# Fitting an antibody to a DUF3892 domain

The surface this antibody covers pairs an acidic helix with a neighbouring patch of aromatic and aliphatic side chains. It belongs to a DUF3892 domain-containing protein from Bacilli. All structures and outcomes here are computed predictions, not measurements.

Target sequence: MIYADKITFNRGDEKRLETIVRIHLFSTSGEGISGWYYKEDINEWLHENSYKIVVYIDPYPELIPVDGDNVKYVRSSKDDTEEDNLLKLDTYYEKQ

Starting antibody Fv: VH: EVQLVQSGAEVKKPGASVKVSCKASGYTSLLLRTHWVRQAPGQGLEWIGGIAPINGDTYYRRKFQGRVTMTADTSTSTVYMELSSLRSEDTAVYYCARGGDPDTRVSRYLYYWGQGTLVTVSS VL: DVQVTQSPSSLSASVGDRVTITCRSSQSVRSYSGYNLLSWYLHKPGKAPQLLIYDASTRASGVPDRFSGSGSGTDFTLTISSLQPEDFATYYCLQYERRILTFGQGTKVEIK

Backbone model:
């Protein structure tokens, strides 16, 4: 199982799904997975059905690709509450 | 830096199979696909297929479907390509290639290449 | 199935010449936030292919400024502004689409 546990933003951006830059992935069953990946690469992998990726917050909702007008990104499944579980992950900032 | 090292040249008869290995050294992400590309004499580059090492997910060019099998051994950082029912037109140099580091935008492109493995099919 | 056609198939040129190679796809190249999933490679006999341009227009690390790429949709161009002796090689474009990689037929650049 591949988990998403951390996200990044650019400093000064409003924190929304569309403004996530990278997502940190890891696996409990595979070596060499741990690392930061651009959201656009993750979007394409999900479209390809290459991987199932879940948010590392119970109940582990699945990531879903979203193709916006000007940006490709991801959201989590499960519920339509005010805040996506992906946005609840530990947050870091891209280096300037 | 990642290096891809392939197994040595092979000489085979028609109808046989060949299994080529591709061992990665250095940092590598198991999420990135390893691709196989060949070049027959006088021909261009031809994509054969690719494998995601972490889960063994494969996708092959239709032309090779049914004759090619790709496998991965994550414990040795090695990917294999086996081509069966060999014909003379399968004589080619076979390359493995994979994407660059995930923290760059080259992860989807063929950035790291093996040295190539000559497979000769002759009677 | 995606078909990718390069033009010309071969050309003869002199050191210092400007060289232009085109790549045309039967299916529009996917674009991600301005990223086009098309790349260019250089291949010399006896050596592995080398990535030159990715995302249609971005030079890979160590690639000289004389190489540039442009285009979108179905039509893409590789330009060598001033051909050097080490640039005589075969050039390939590559389209990535949903796990499938499709090479153009190649363009051989020969010394005149």

Numbering is sequential along each chain, rather than by an antibody convention. Each variant is made from the template, the best design so far.

## Loops around the aromatic patch and acidic helix

Does heavy-chain A52Y+D103W damage the interface? Heavy-chain A52 has no steady partner, and heavy-chain D103 only grazes target R22, W36 and Y38. Yes, predicted binding suffers. No reliable pose emerges; either large ring may crowd the interface.

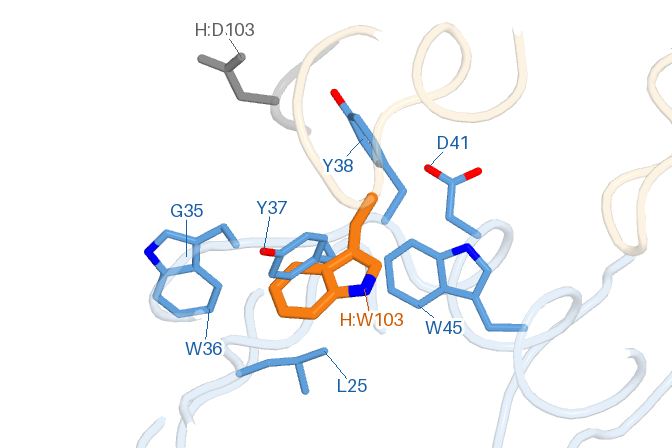
Heavy-chain D103W overlaid on the template's pose near target W36, Y37 and Y38, with the old side chain gray, the new one orange and target residues blue. Dashes in these pictures mark polar contacts in a single prediction; the text counts only contacts that most of the models share.

Does light-chain Y32I favour or disfavour binding? The tyrosine lies against target E40, E44 and K72 and hydrogen-bonds to E44. The substitution disfavours predicted binding. The antibody's placement becomes uncertain, plausibly because isoleucine offers neither the flat ring nor the hydroxyl.

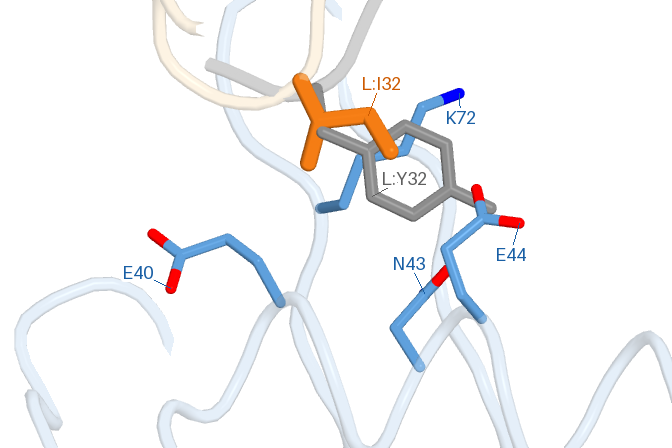
Light-chain Y32I beside target E40, E44 and K72.

How would heavy-chain L31Q+R105K fare against the template? The leucine nestles among target I33, Y37, W45 and Y51, while the arginine meets target Y38 and forms a salt bridge with E40. The prediction is far worse, with no dependable pose. A polar amide probably suits the hydrophobic patch poorly, though the lysine may contribute.

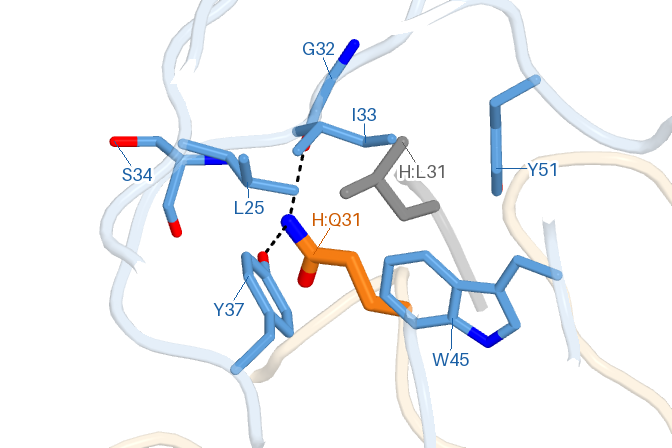
Heavy-chain L31Q among target I33, Y37, W45 and Y51.

Is the interface harmed by heavy-chain T28E+L31W? The threonine skims target G32, and the leucine occupies the aromatic patch. Yes, modelled binding suffers greatly, and no clear arrangement is found. Tryptophan may be too bulky, but the added charge cannot be excluded as a cause.

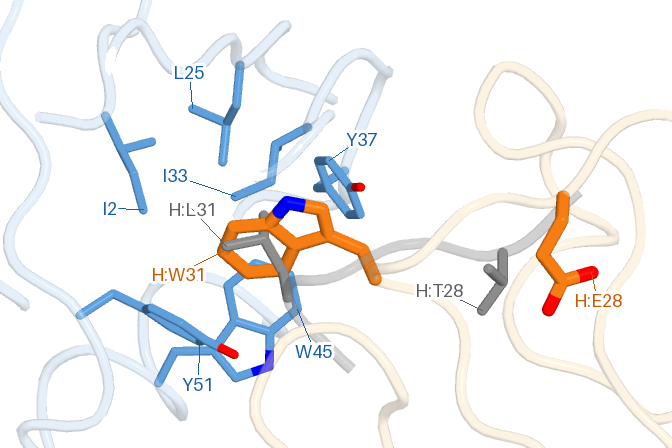
Heavy-chain T28E+L31W with target I33, Y37, W45 and Y51.

Does heavy-chain R33L help or hinder binding? The arginine hydrogen-bonds to target S50. The substitution is predicted to hinder it, leaving the pose unresolved. Leucine's side chain cannot make that bond, which may explain the loss.

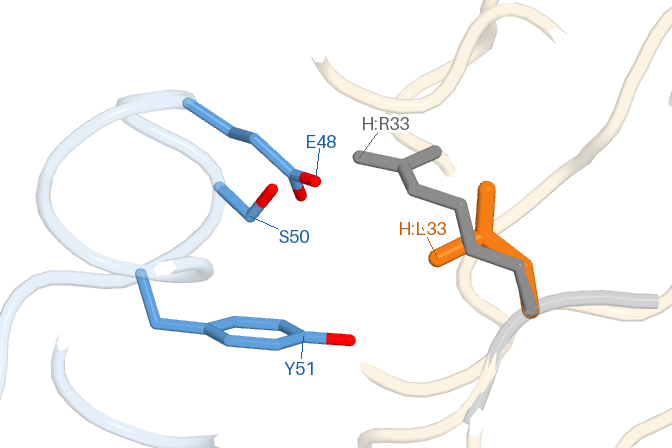
Heavy-chain R33L overlaid on the template's pose near target E48, S50 and Y51.

Were the antibody to carry heavy-chain D57R + light-chain S33R, how would it compare? The aspartate brushes target S50, and the serine brushes target E40, N70, V71 and K72. It is expected to bind far worse, and cannot be placed reliably. Such faint original contacts do not explain the drop.

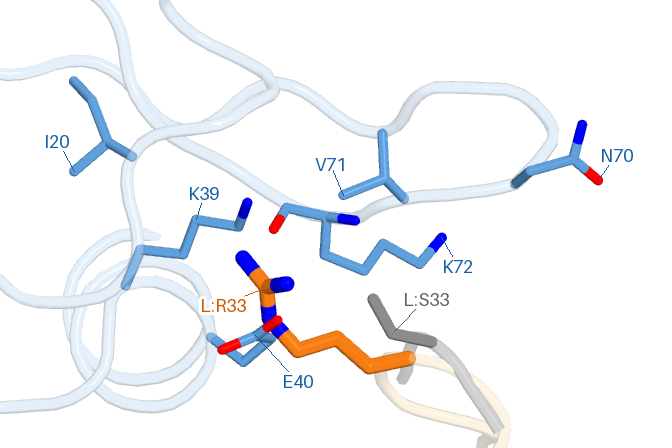
Light-chain S33R overlaid on the template's pose near target E40, N70, V71 and K72.

Would heavy-chain P102V weaken the interface? The proline rests against target Y37. Yes, computed binding declines, with no settled pose. Valine is also hydrophobic, so proline's ring shape or its restraint on the loop probably matters.

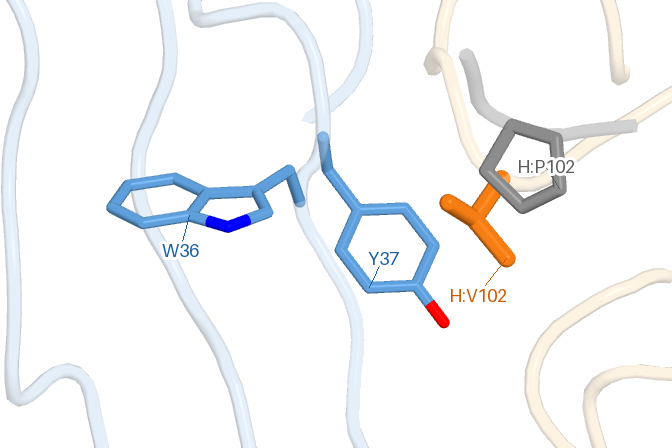
Heavy-chain P102V overlaid on the template's pose beside target W36 and Y37.

Is heavy-chain L30R+R105S favourable or unfavourable? The leucine lies along target E31 and G32, sharing a backbone hydrogen bond with G32; the arginine engages target Y38 and E40. The pair is strongly unfavourable to predicted binding, and the geometry is uncertain. Serine cannot keep the salt bridge, but either substitution could be responsible.

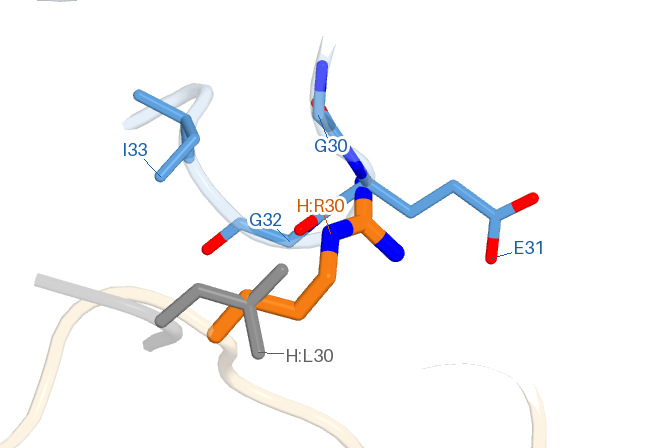
Heavy-chain L30R overlaid on the template's pose near target E31, G32 and I33.

How would heavy-chain S29Y compare with the template? The serine hydrogen-bonds to target Y37. Modelled binding is worse, without a trustworthy pose. Tyrosine retains a hydroxyl but may hold it too far out to serve the same purpose.

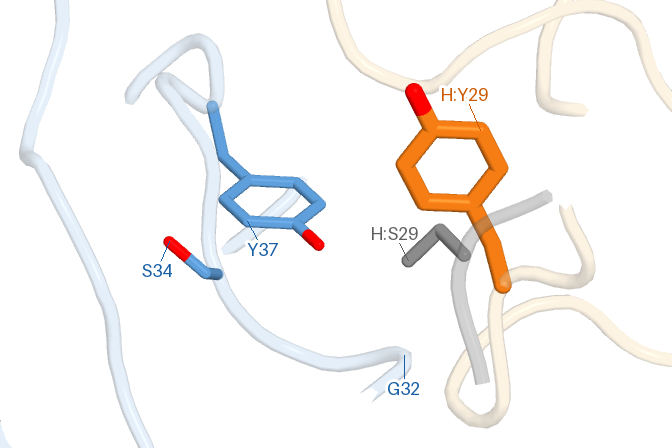
Heavy-chain S29Y near target G32, S34 and Y37.

## Light-chain CDR3 and the heavy-chain loops

Does heavy-chain D57N + light-chain Y96R damage the interface? The aspartate scarcely reaches target S50, while the tyrosine hydrogen-bonds to target E48. No, predicted binding benefits, and both substitutions enter the template.

Light-chain R96 forms a salt bridge with target E44, and heavy-chain N57 grazes target E48, N49 and S50. Heavy-chain R108 takes over the bridge to target E40 from heavy-chain R105, while heavy-chain L32 and S107 lose their respective holds on target W45 and D41. Removing a negative charge and adding a positive one plausibly suits the acidic helix, though this variant cannot apportion the credit.

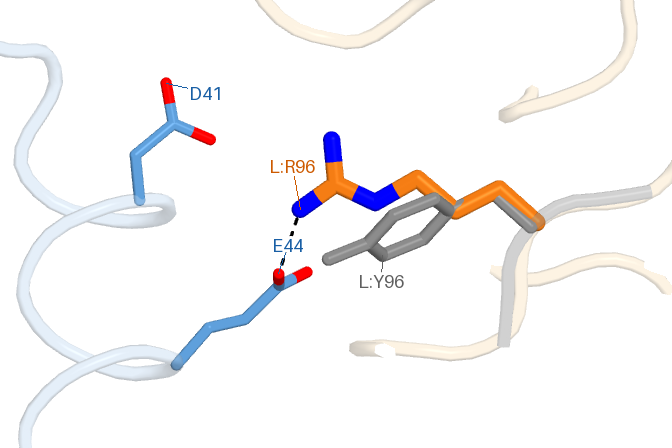
Light-chain Y96R near target D41 and E44, with the earlier antibody overlaid on the new pose.

Does heavy-chain L31K favour or disfavour binding? The leucine still sits among target I33, Y37, W45 and Y51. Lysine strongly disfavours computed binding, and no convincing pose remains. This lone substitution suggests that burying a charge in the patch is costly.

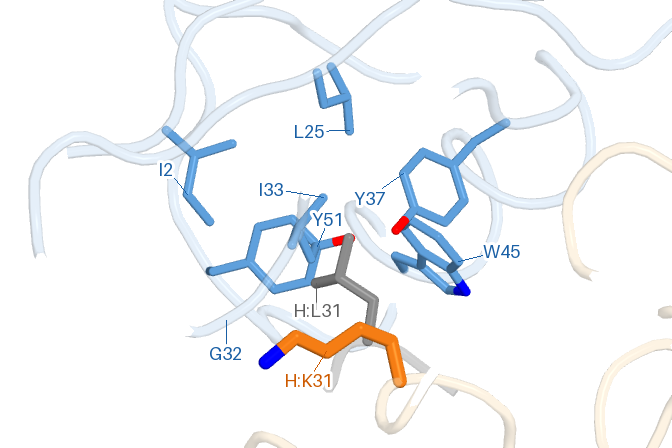
Heavy-chain L31K among target I33, Y37, W45 and Y51.

How would the antibody fare with heavy-chain L32W? This leucine now only brushes target W45. The prediction is far worse than for the template. Tryptophan finds no steady partner, and heavy-chain Y27, S29 and L30 lose hydrogen bonds to target S34, Y37 and G32, respectively. Its bulk probably displaces the loop.

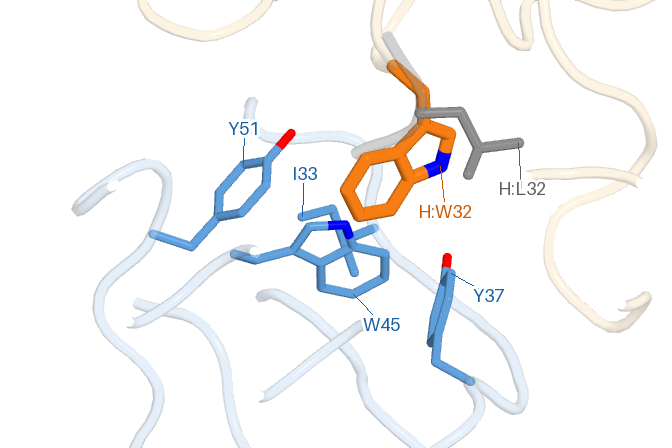
Heavy-chain L32W near target Y37, W45 and Y51.

Would light-chain R96N impair the interface? The arginine pairs with target E44. Yes, expected binding falls sharply, and the placement is unclear. A short, neutral asparagine cannot form that salt bridge, which supports a role for arginine in the earlier gain.

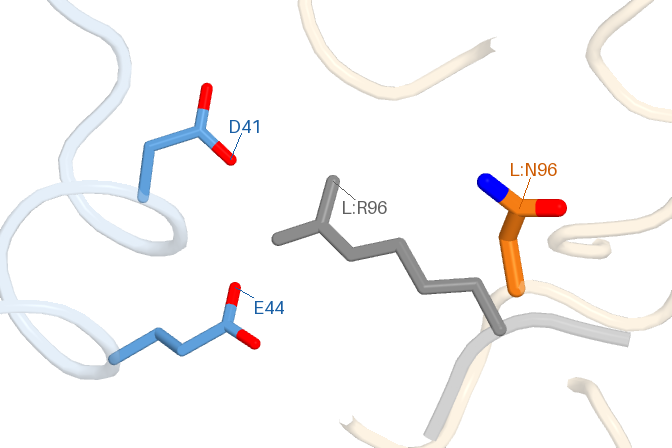
Light-chain R96N beside target D41 and E44.

Does heavy-chain L30E+T104V help or hinder? The leucine contacts target G32 and I33, with a backbone hydrogen bond to G32; the threonine skims target Y38. The pair greatly hinders modelled binding and yields no reliable pose. Glutamate may be repelled by target E31, although valine's effect is not separated.

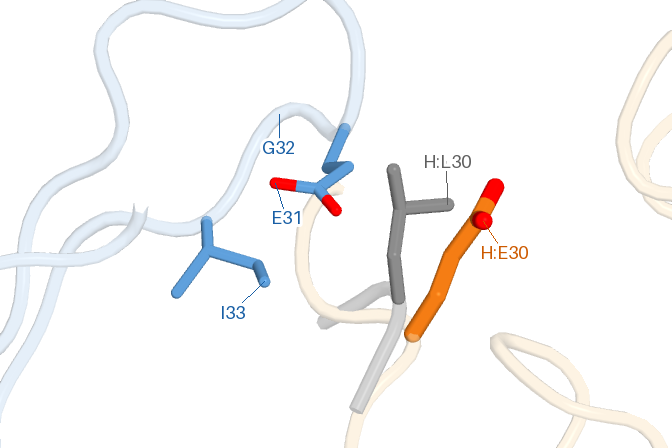
Heavy-chain L30E near target E31, G32 and I33.

With heavy-chain D103S, how would the antibody compare? The aspartate's backbone now hydrogen-bonds to target R22. Predicted binding is better, and this variant becomes the template.

Serine settles against target Y37, and heavy-chain L32 regains its packing with target W45. New hydrogen bonds join the heavy-chain L30 backbone to target Y51 and heavy-chain R33 to the target E48 backbone, while those to target S34, Y37 and G32 disappear. A small, uncharged residue may let the loops reseat on this acidic surface.

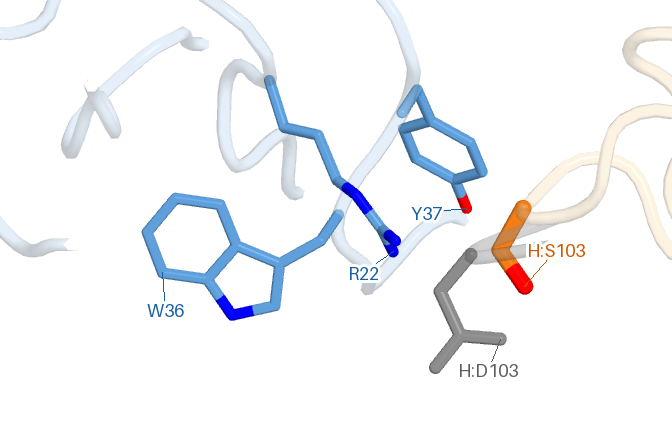
Heavy-chain D103S beside target R22, W36 and Y37.

## Along the helix and into the following loop

Does light-chain Y32G+R98G damage the interface? The tyrosine contacts target E40, E44 and K72. The arginine hydrogen-bonds to target N43 and forms salt bridges with E48 and D67, though it lies near the like-charged K72. Yes, predicted binding suffers greatly.

Light-chain G32 makes a backbone hydrogen bond to target E40, and light-chain G98 has no steady contact. The antibody shifts, gaining salt bridges elsewhere but losing heavy-chain contacts with target W45 and Y51. Either missing side chain, or glycine's flexibility, could be responsible.

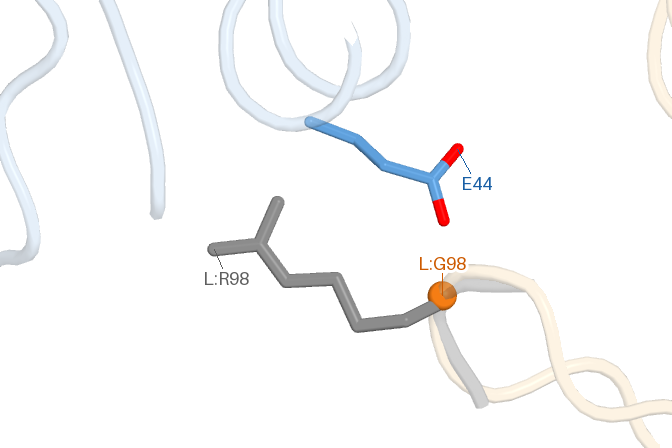
Light-chain R98G near target E44, with the template overlaid on the new pose.

Is binding favoured or disfavoured by heavy-chain N57D + light-chain R99K? The asparagine rests on target N49; the arginine holds target E48 through packing, a salt bridge and a hydrogen bond to its backbone. Computed binding is disfavoured.

Aspartate merely grazes target E48 and lysine keeps only the packing, although light-chain R98 gains bonds to target E44 and H47. The restored negative charge, or the loss of arginine's broad hydrogen-bonding group, may explain the decline.

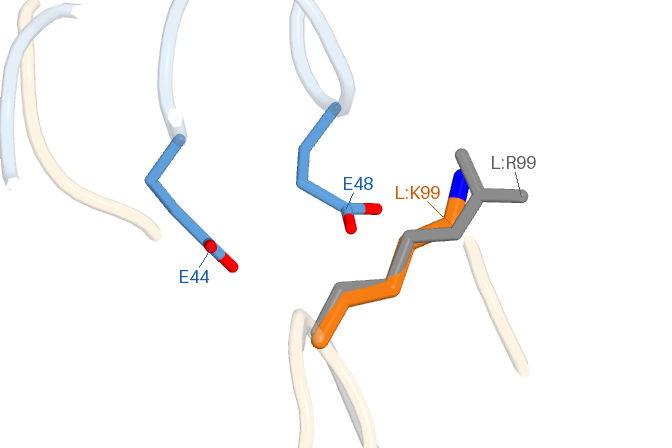
Light-chain R99K beside target E44 and E48.

How would heavy-chain N55D fare against the template? The asparagine hydrogen-bonds to the target N49 backbone and leans on target Y51. It is predicted to fare worse.

Aspartate packs against target S50 and Y51 and bonds to their backbones. Despite further gains elsewhere, heavy-chain L30 loses its bond to target Y51, and heavy-chain A52 its packing with target N49 and Y51. Replacing a hydrogen-bond donor with a charged acceptor probably rearranges the local fit.

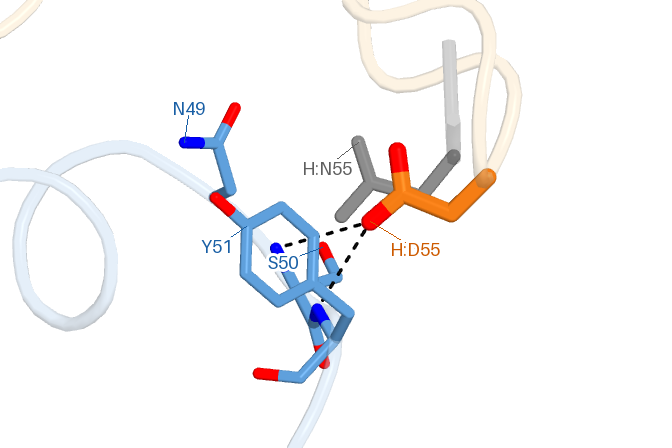
Heavy-chain N55D beside target N49, S50 and Y51.

## The whole interface

The best design carries heavy-chain D57N+D103S and light-chain Y96R. It is predicted to bind far better than the start, although its modelled interface is only moderately certain.

Final sequence: VH: EVQLVQSGAEVKKPGASVKVSCKASGYTSLLLRTHWVRQAPGQGLEWIGGIAPINGNTYYRRKFQGRVTMTADTSTSTVYMELSSLRSEDTAVYYCARGGDPSTRVSRYLYYWGQGTLVTVSS VL: DVQVTQSPSSLSASVGDRVTITCRSSQSVRSYSGYNLLSWYLHKPGKAPQLLIYDASTRASGVPDRFSGSGSGTDFTLTISSLQPEDFATYYCLQRERRILTFGQGTKVEIK

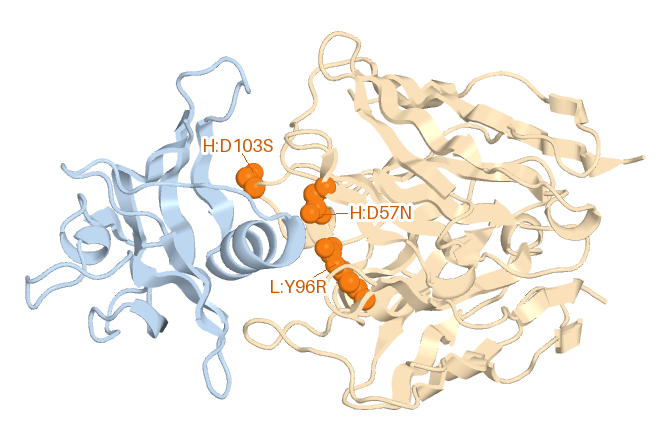
The final complex, with the target pale blue, the antibody pale orange and side chains that differ from the start as orange spheres.

At the target's aromatic patch, the predictions favour moderately sized hydrophobic side chains: heavy-chain L31 among target I33, Y37, W45 and Y51, supported by heavy-chain L32 and P102. Nearby, they prefer small, neutral heavy-chain S103, with heavy-chain R33 and N55 supplying hydrogen bonds around target N49.

Along the acidic helix, they favour light-chain R96 and the ring and hydroxyl of light-chain Y32, both meeting target E44. Heavy-chain R108 and light-chain R98 and R99 add salt bridges, though their individual worth is untested.

The predictions argue against charge at heavy-chain position 31, large rings at heavy-chain 29 and 32, and aspartate at heavy-chain 55, 103 and possibly 57. They also give no support to adding positive charge indiscriminately: it appears most useful where it can reach a target carboxylate.